One phenylalanine of the target sits in the middle of our site, on a helix it shares with a histidine, a glutamine and a glutamate. The target is a phage tail assembly protein from Pseudomonadota, possibly just one domain of it, and we approach it with a helical minibinder of 67 residues.

Target sequence: MESHMQEHTWLRQQGDNVTITLSRPESFNGVKTNQLQLRAPTVRDMRGAQKLHPNDAEDRELALFASLAQVAPSDLEQLKLSDYHRLQEGYFRLVSDAGAEPTPVADTGAPAGE

Starting binder: GPRPLTEAERAELEEILREIRAAVERGESTEALRQRFREASREPLFGGAPLSAEFQALLREYLRLTQ

The predicted pose of the binder on its target:
Amino acid sequence: MESHMQEHTWLRQQGDNVTITLSRPESFNGVKTNQLQLRAPTVRDMRGAQKLHPNDAEDRELALFASLAQVAPSDLEQLKLSDYHRLQEGYFRLVSDAGAEPTPVADTGAPAGE
Amino acid sequence: GPRPLTEAERAELEEILREIRAAVERGESTEALRQRFREASREPLFGGAPLSAEFQALLREYLRLTQ
């Protein structure tokens, strides 16, 4: 089944990661690139962001994205707002499937051994 | 455990999804509504607890409607 009903040319999901293409190159950790990769967050990631910024969900979001992308929060603050929105959309992709449905990949061990 | 949505959060997210659905059916832009959805999702997403199944279902509907 192909899921091309809608597609962002700047968003690619590969397993537990999304790669976001930015509209222009930006500097991250002193390296200029037009791509960021976010990994799926863990419970530890969520708790860490909460601990750093207990009173501000926007700051928690920024800190979490920085951690998932392995960049500094200040590096993300330079993004065009539209590029930051790309990160938010990618994040929705990462968290929408994580706890919703079991994967049928473990079906080979129960019936008939097929 | 998972953080349940408040009544206000659920009502707002469901209203936004209804508006997105209507905009899609009419072939209208959803950009402003997507911005509203991202803003309304911030507390459920980043409040430090696992996401509830209810909220994840709303996220999947959002993604289905917007691509």
């Amino acid at each position: 089944m192909e899921s091309h009903m809608q597609e962002h040319t700047w968003l690619r999901q590969q397993g537990d990661n999304v790669t976001i293409t930015l509209s222009r190159p930006e500097s991250f950790n002193g390296v200029k690139t037009n791509q960021l990769q976010l990994r799926a967050p863990t419970v530890r990631d969520m708790r860490g962001a909460q601990k750093l910024h207990p009173n501000d969900a926007e700051d928690r979001e920024l800190a979490l994205f920085a951690s998932l992308a392995q960049v500094a929060p200040s590096d993300l603050e330079q993004l065009k707002l539209s590029d930051y929105h790309r990160l938010q959309e990618g994040y929705f992709r990462l968290v929408s499937d994580a706890g919703a449905e079991p994967t049928p990949v473990a079906d080979t061990g129960a019936p008939a051994g097929e | 455990g998972p953080r349940p949505l408040t009544e206000a959060e659920r009502a707002e997210l469901e209203e936004i999804l209804r508006e997105i659905r209507a905009a899609v059916e009419r072939g209208e832009s959803t950009e402003a509504l997507r911005q509203r959805f991202r803003e309304a999702s911030r507390e459920p997403l980043f409040g430090g607890a696992p996401l509830s199944a209810e909220f994840q279902a709303l996220l999947r509907e959002y993604l289905r409607l917007t691509q």

All the structures here are computed, so every effect on binding is a prediction, with no measurement behind it. Each design is made from the best one so far, the baseline, and compared with it. Mutations always belong to the binder.

## Design 1: E14R

We begin on the binder's first helix, where Glu14 has no steady contact with the target. With E14R, predicted affinity rises. The arginine has no steady partner either, and the binder's Leu59 slips off the target's Ser96, so the contacts don't explain the gain. E14R goes into the baseline.

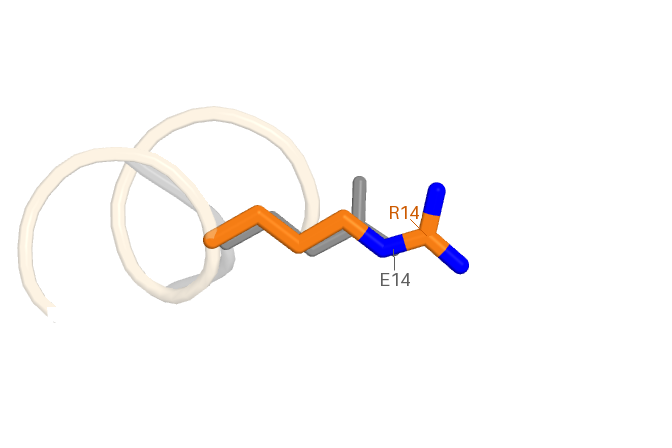
E14R has no target residue near enough to draw; in these close-ups the old side chain is gray, the new one orange and the target blue. Dashes in these pictures mark polar contacts in a single prediction; some don't hold up in repeat predictions, and the text doesn't count them.

## Design 2: F37L

Phe37, on the binder's second helix, rests against that central phenylalanine, the target's Phe92. F37L leaves the prediction essentially level. Leucine still reaches Phe92, and the binder's Arg34 picks up a salt bridge to the target's Glu89. An aliphatic side chain seems adequate here, but the baseline keeps its phenylalanine.

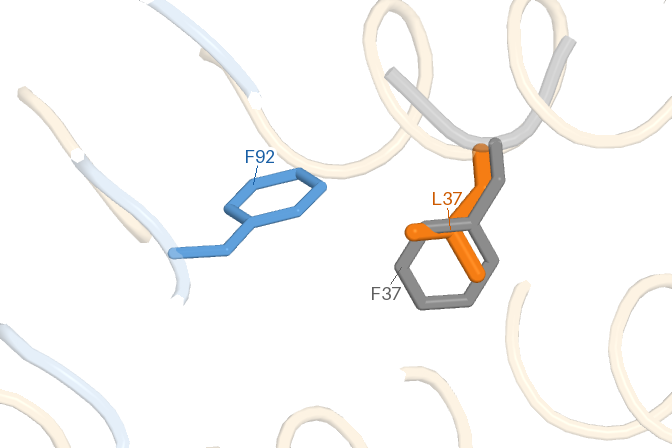
F37L beside the target's Phe92.

## Design 3: Y62L and Q67Y

Tyr62, on the binder's third helix, hydrogen-bonds to the target's Glu89 and packs against both Glu89 and Phe92. Gln67, at the binder's tip, only grazes the target's His8 and Arg93. Together, Y62L and Q67Y come out far behind in the prediction.

Tyr67 settles against His8, and the Arg34 bridge to Glu89 appears again. But Leu62 holds only Phe92, and the binder's Ser41 loses that ring. Thinner packing around Phe92 and Glu89 is a plausible cause, though this pair alone can't assign the blame.

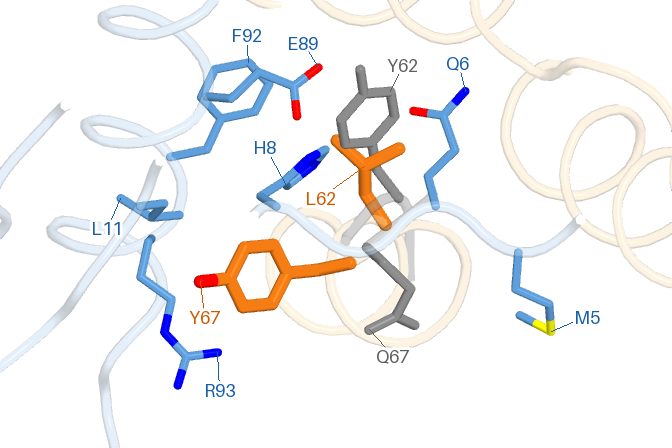
Y62L and Q67Y, with target residues including His8, Glu89, Phe92 and Arg93.

## Design 4: L45Y

Back on the second helix, Leu45 lies against the target's Tyr91 and Phe92. When we make L45Y, the modelled interaction gets much weaker.

The tyrosine keeps both partners and even adds a hydrogen bond to the target's Glu61. But look at its neighbor: the binder's Phe46 shifts toward the target's Met46, leaving Phe65 and Tyr91 and losing its backbone hydrogen bond to the target's Arg60. The larger ring probably crowds Phe46 out of its seat.

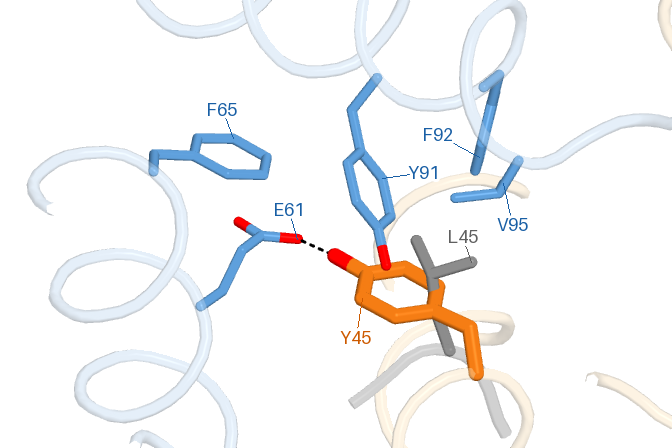
L45Y among the target's Glu61, Phe65, Tyr91, Phe92 and Val95.

## Design 5: R64E

Arg64, late in the binder's third helix, has no lasting target partner. Reversing its charge with R64E makes no real difference to the score. Glutamate finds no partner either, although Leu59 returns to the target's Ser96. Charge appears to matter little here, and the baseline stands.

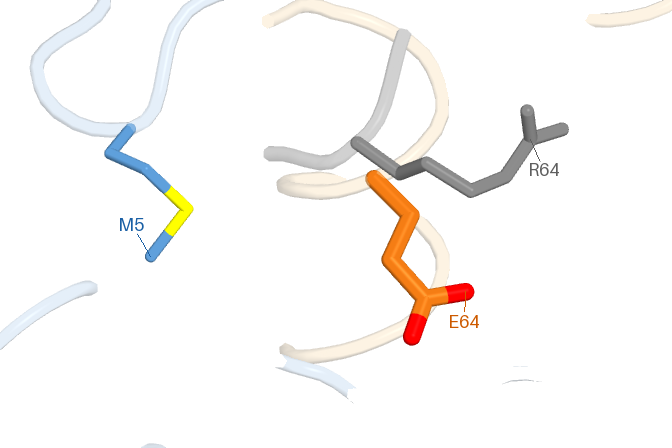
R64E near the target's Met5.

## Design 6: R38K and Y62K

Arg38, on the binder's second helix, hydrogen-bonds to the target's His85 and Gln88, packs against them and Phe92, and forms a salt bridge with Glu89. Tyr62 meets Glu89 and Phe92 from the third helix. The pair R38K and Y62K is far inferior by the score.

The modelled complex has no reliable arrangement, so we can't read new contacts. Replacing two flat groups beside Phe92 with flexible, charged lysines may remove too much packing, but their effects can't be separated.

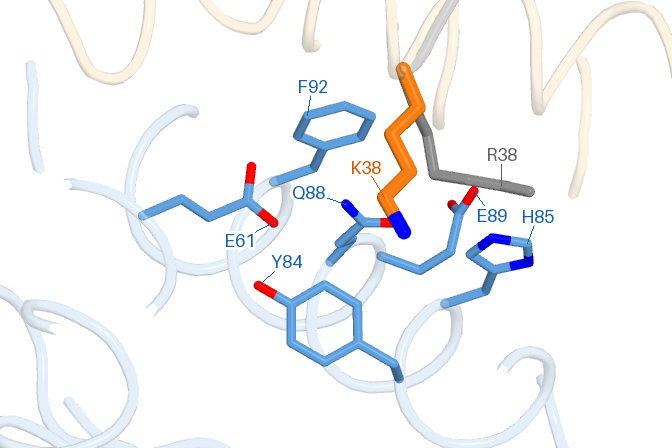
R38K, with the variant laid onto the earlier design's pose, near the target's His85, Gln88, Glu89 and Phe92.

## Design 7: Y62L

Now we take Y62L alone, replacing the tyrosine that touches the target's Glu89 and Phe92. Predicted affinity falls steeply, so this mutation could by itself account for the loss in design 3.

Leucine retains only Phe92. The binder's Arg38 also loses its bridge to Glu89, and Ser41 again leaves Phe92. The tyrosine seems to support its neighbors' contacts, though leucine removes ring and hydroxyl together, so this design can't say which matters.

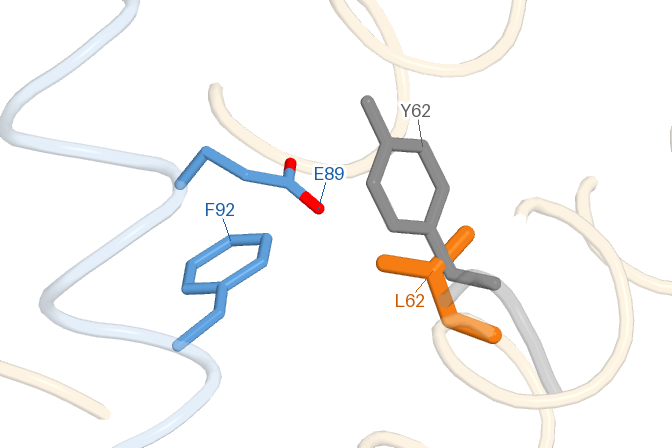
Y62L facing the target's Glu89 and Phe92.

## Design 8: F46R

Phe46 sits at the end of the binder's second helix, its ring against the target's Glu61, Leu64, Phe65 and Tyr91, its backbone hydrogen-bonded to the target's Arg60. F46R is expected to reduce affinity sharply. The binder no longer has a trustworthy placement in the model. The likely problem is a charged group where a ring filled a largely hydrophobic pocket.

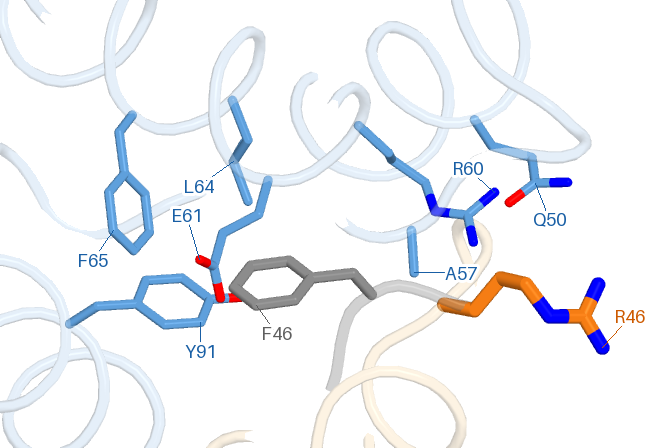
F46R amid target residues including Arg60, Glu61, Leu64, Phe65 and Tyr91.

## Design 9: R34Q and R38L

These arginines are a turn apart on the binder's second helix. Arg34 just brushes the target's Glu89, while Arg38 engages His85, Gln88, Glu89 and Phe92. With R34Q and R38L, the modelled interaction gets far weaker.

Gln34 stays marginal. Leu38 packs on Gln88 and Phe92 but gives up the polar contacts. Perhaps leucine is too small to compensate with packing, although the charge lost at position 34 may also contribute.

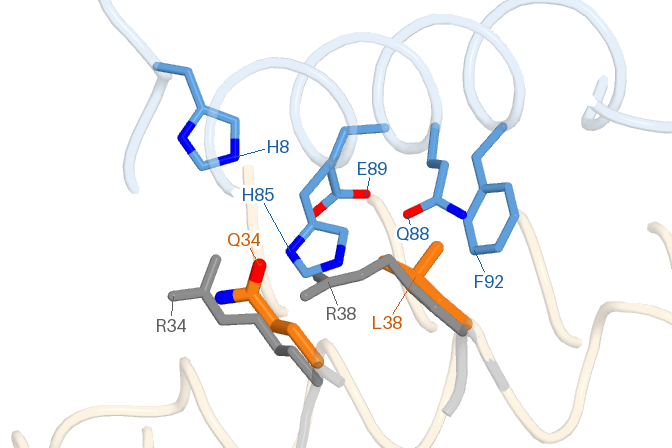
R34Q and R38L, with the target's His85, Gln88, Glu89 and Phe92.

## Design 10: Y62F

Y62F removes only the hydroxyl from the binder's tyrosine, the group that hydrogen-bonds to the target's Glu89. Predicted affinity holds about steady, and the baseline keeps Tyr62.

Phenylalanine still packs against Glu89 and Phe92, while the binder's Arg34 forms a bridge to Glu89. Set this beside Y62L, and we can infer that the aromatic ring does the important work and its hydrogen bond is dispensable.

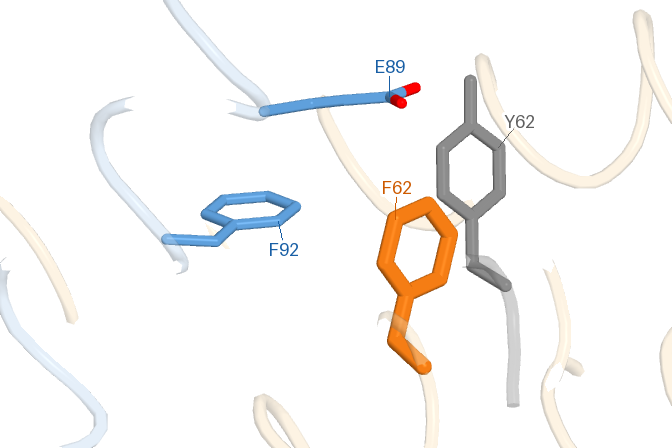
Y62F next to the target's Glu89 and Phe92.

## Design 11: R42S and E43P

On the binder's second helix, Arg42 packs against the target's Ala57 and Glu58 and forms salt bridges with Glu58 and Glu61. Next door, Glu43 pairs with the target's Arg60. R42S with E43P finishes roughly even in the prediction and isn't carried forward.

Ser42 hardly reaches Ala57, and Pro43 has no steady contact. Elsewhere, the binder's Gln56 gains packing on the target's Ser96 and Asp97 and a hydrogen bond to the Asp97 backbone, while Leu63 leaves Phe92. Those gains may offset the lost bridges, or exposed bridges may be worth little here.

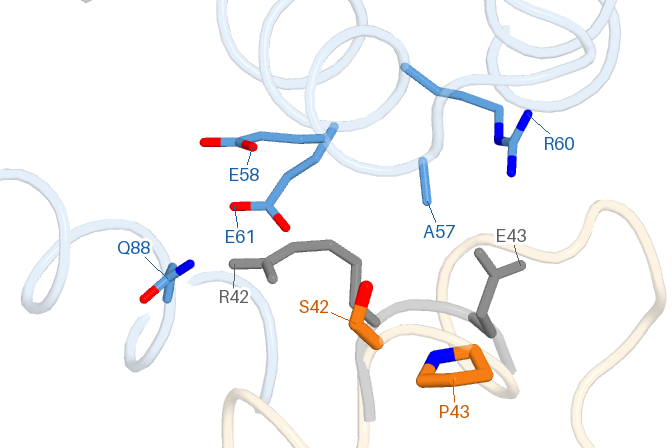
R42S and E43P opposite the target's Ala57, Glu58, Arg60 and Glu61.

## Design 12: R42N

R42N changes only the binder arginine that reaches the target's Ala57, Glu58 and Glu61. This design is markedly inferior by the score. Asparagine keeps just a hydrogen bond to Glu61. It is tempting to blame the missing salt bridges, but the previous design lost them at no net cost. The contacts alone don't explain the difference.

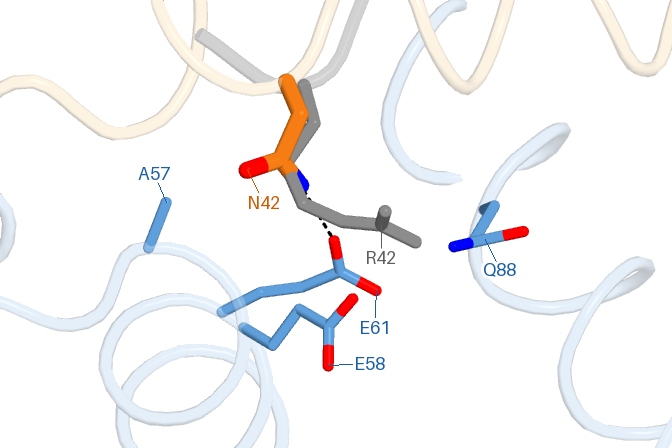
R42N near the target's Ala57, Glu58 and Glu61.

## Design 13: R42K and L63Q

We pair R42K, again at the arginine facing the target's Glu58 and Glu61, with L63Q on the third helix, where leucine packs on the target's Phe92 and Arg93. Predicted affinity falls.

Lysine preserves the salt bridges, though it leaves Ala57. Gln63 trades its packing for hydrogen bonds to Ser96 and the backbone of Phe92. Those bonds may not repay the loss of a hydrophobic side chain, but either mutation could be responsible.

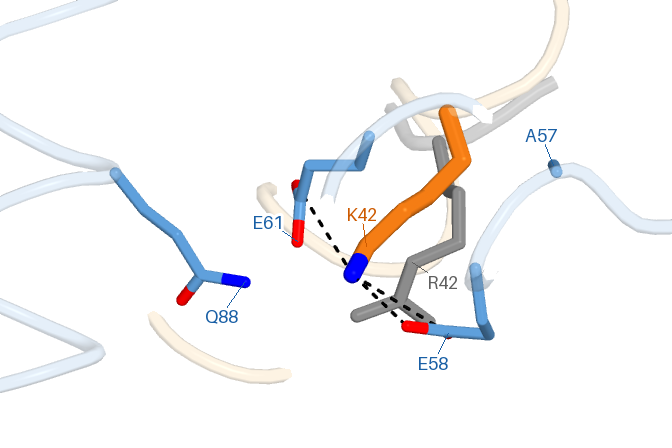
R42K with the target's Ala57, Glu58 and Glu61.

## Design 14: R64S

R64S shortens the unpartnered arginine on the binder's third helix. The modelled interaction is practically unchanged, so the baseline stays. Serine makes no steady contact, and the binder's Leu59 touches the target's Ser96 once more. Together with R64E, this suggests a permissive position outside the interface.

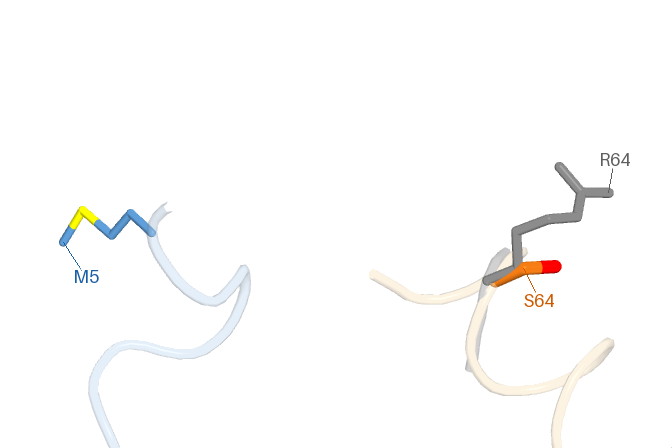
R64S in the vicinity of the target's Met5.

## Design 15: R60L

The binder has its own Arg60, on the third helix, which in the baseline hydrogen-bonds to the backbone of the target's Ser96. R60L comes out behind in the prediction. Leucine packs on Ser96 and Ala98, but its side chain can't donate a hydrogen bond. This polar target loop probably suits a long donor better than a hydrophobic group.

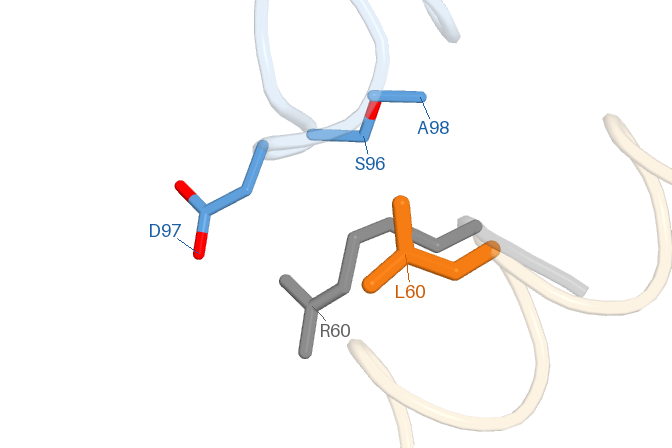
R60L alongside the target's Ser96, Asp97 and Ala98.

## Design 16: L59V

One residue earlier, the binder's Leu59 lies against the target's Phe92. L59V is expected to reduce affinity. Valine still touches Phe92, so the list of partners offers no explanation. Being shorter and branched near the backbone, it may fit less snugly, and it is generally less favorable in a helix.

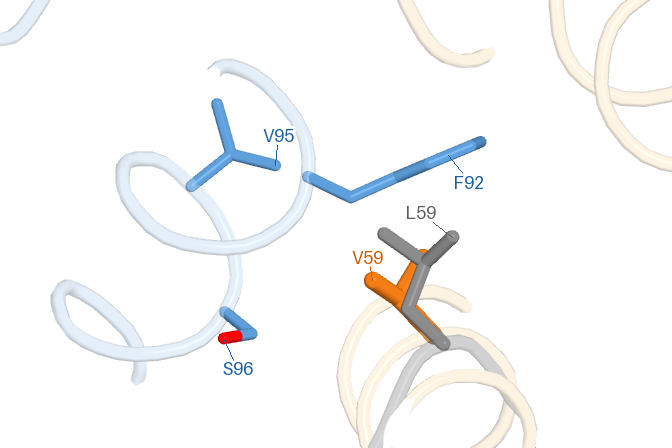
L59V by the target's Phe92, Val95 and Ser96.

## Design 17: R60P

R60P replaces the binder arginine that hydrogen-bonds to the target's Ser96 backbone. The modelled interaction gets weaker. Proline makes no steady contact, although the binder's Ala49 gains packing on the target's Met46. Both replacements at position 60 lose the hydrogen bond, which suggests a shared cause, and proline may also strain the helix.

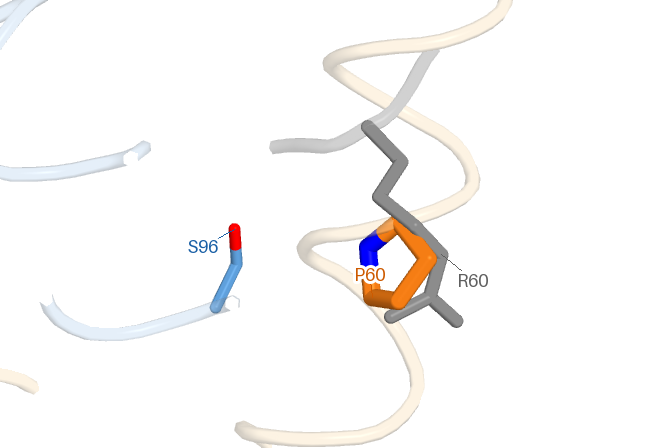
R60P across from the target's Ser96.

## Design 18: A49E

Ala49, in the loop between the binder's second and third helices, only skims the target's Met46. A49E is superior by the score and joins E14R in the baseline.

Glutamate lightly touches the target's Met46 and Arg47, and the binder's Leu59 regains Ser96. Attraction to Arg47 could help, but no steady salt bridge appears, so that explanation is tentative.

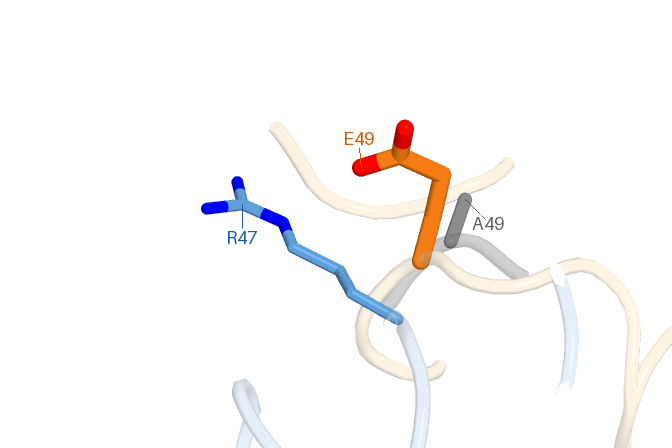
A49E near the target's Arg47.

## Design 19: R38F and P44I

On the binder's second helix we make R38F and P44I. Arg38 engages the target's His85, Gln88, Glu89 and Phe92, whereas Pro44 has no steady partner. The combination is expected to enhance affinity, and both mutations enter the baseline.

Phe38 gives up the polar contacts and packs against the target's Glu61, Gln88 and Phe92. Ile44 stays out of contact. The binder's Gln56 gains Ser96 and Asp97, while its Arg60 stops packing on Ser96 and Leu63 leaves Phe92. A broad ring may fill this space better than leucine did, and removing proline may relax the helix. Neither mutation is tested alone, so the credit stays with the pair.

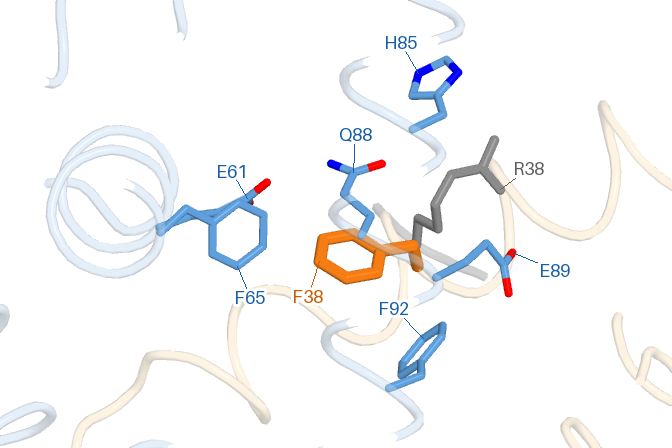
R38F among target residues including Glu61, Phe65, Gln88 and Phe92.

## What the target asks for

The best design overall carries E14R, R38F, P44I and A49E. It comes out far ahead of the start in the prediction, with a confidently modelled interface.

Final binder: GPRPLTEAERAELREILREIRAAVERGESTEALRQRFFEASREILFGGEPLSAEFQALLREYLRLTQ

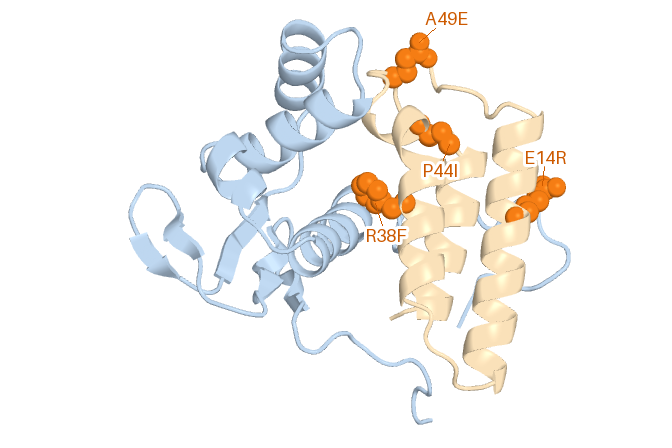
The whole final complex, with the target pale blue, the binder pale orange and the side chains that differ from the start as orange spheres.

The predictions favor close, mostly hydrophobic packing around the target's Phe92, supplied by binder positions 37, 38, 41, 45, 59 and 62. Position 62 wants an aromatic ring, with or without a hydroxyl. Leucine is preferred to tyrosine at 45 and to valine at 59, while 37 accepts leucine or phenylalanine. At 38, the broad, flat groups of arginine and phenylalanine appear in the better designs. Beside this cluster, keep the binder's Phe46 seated against the target's Leu64, Phe65 and Tyr91.

Around the rim, the predictions favor arginine at binder position 60, which ends up paired with the target's Asp97, near the backbone hydrogen bonds made by the binder's Gln56. The binder's Arg42 is a sensible residue to keep opposite the target's Glu58 and Glu61, although its bridges aren't always needed. Arginine at 14 and glutamate at 49 help in the models without a clear contact to explain it, and position 64 tolerates variety.

The things to avoid, by these predictions, are removing the ring at 62, putting a charge at 46, crowding that residue from 45, and using asparagine at 42 or leucine or proline at 60. An added hydrogen bond seems a poor trade here whenever it disturbs the hydrophobic packing.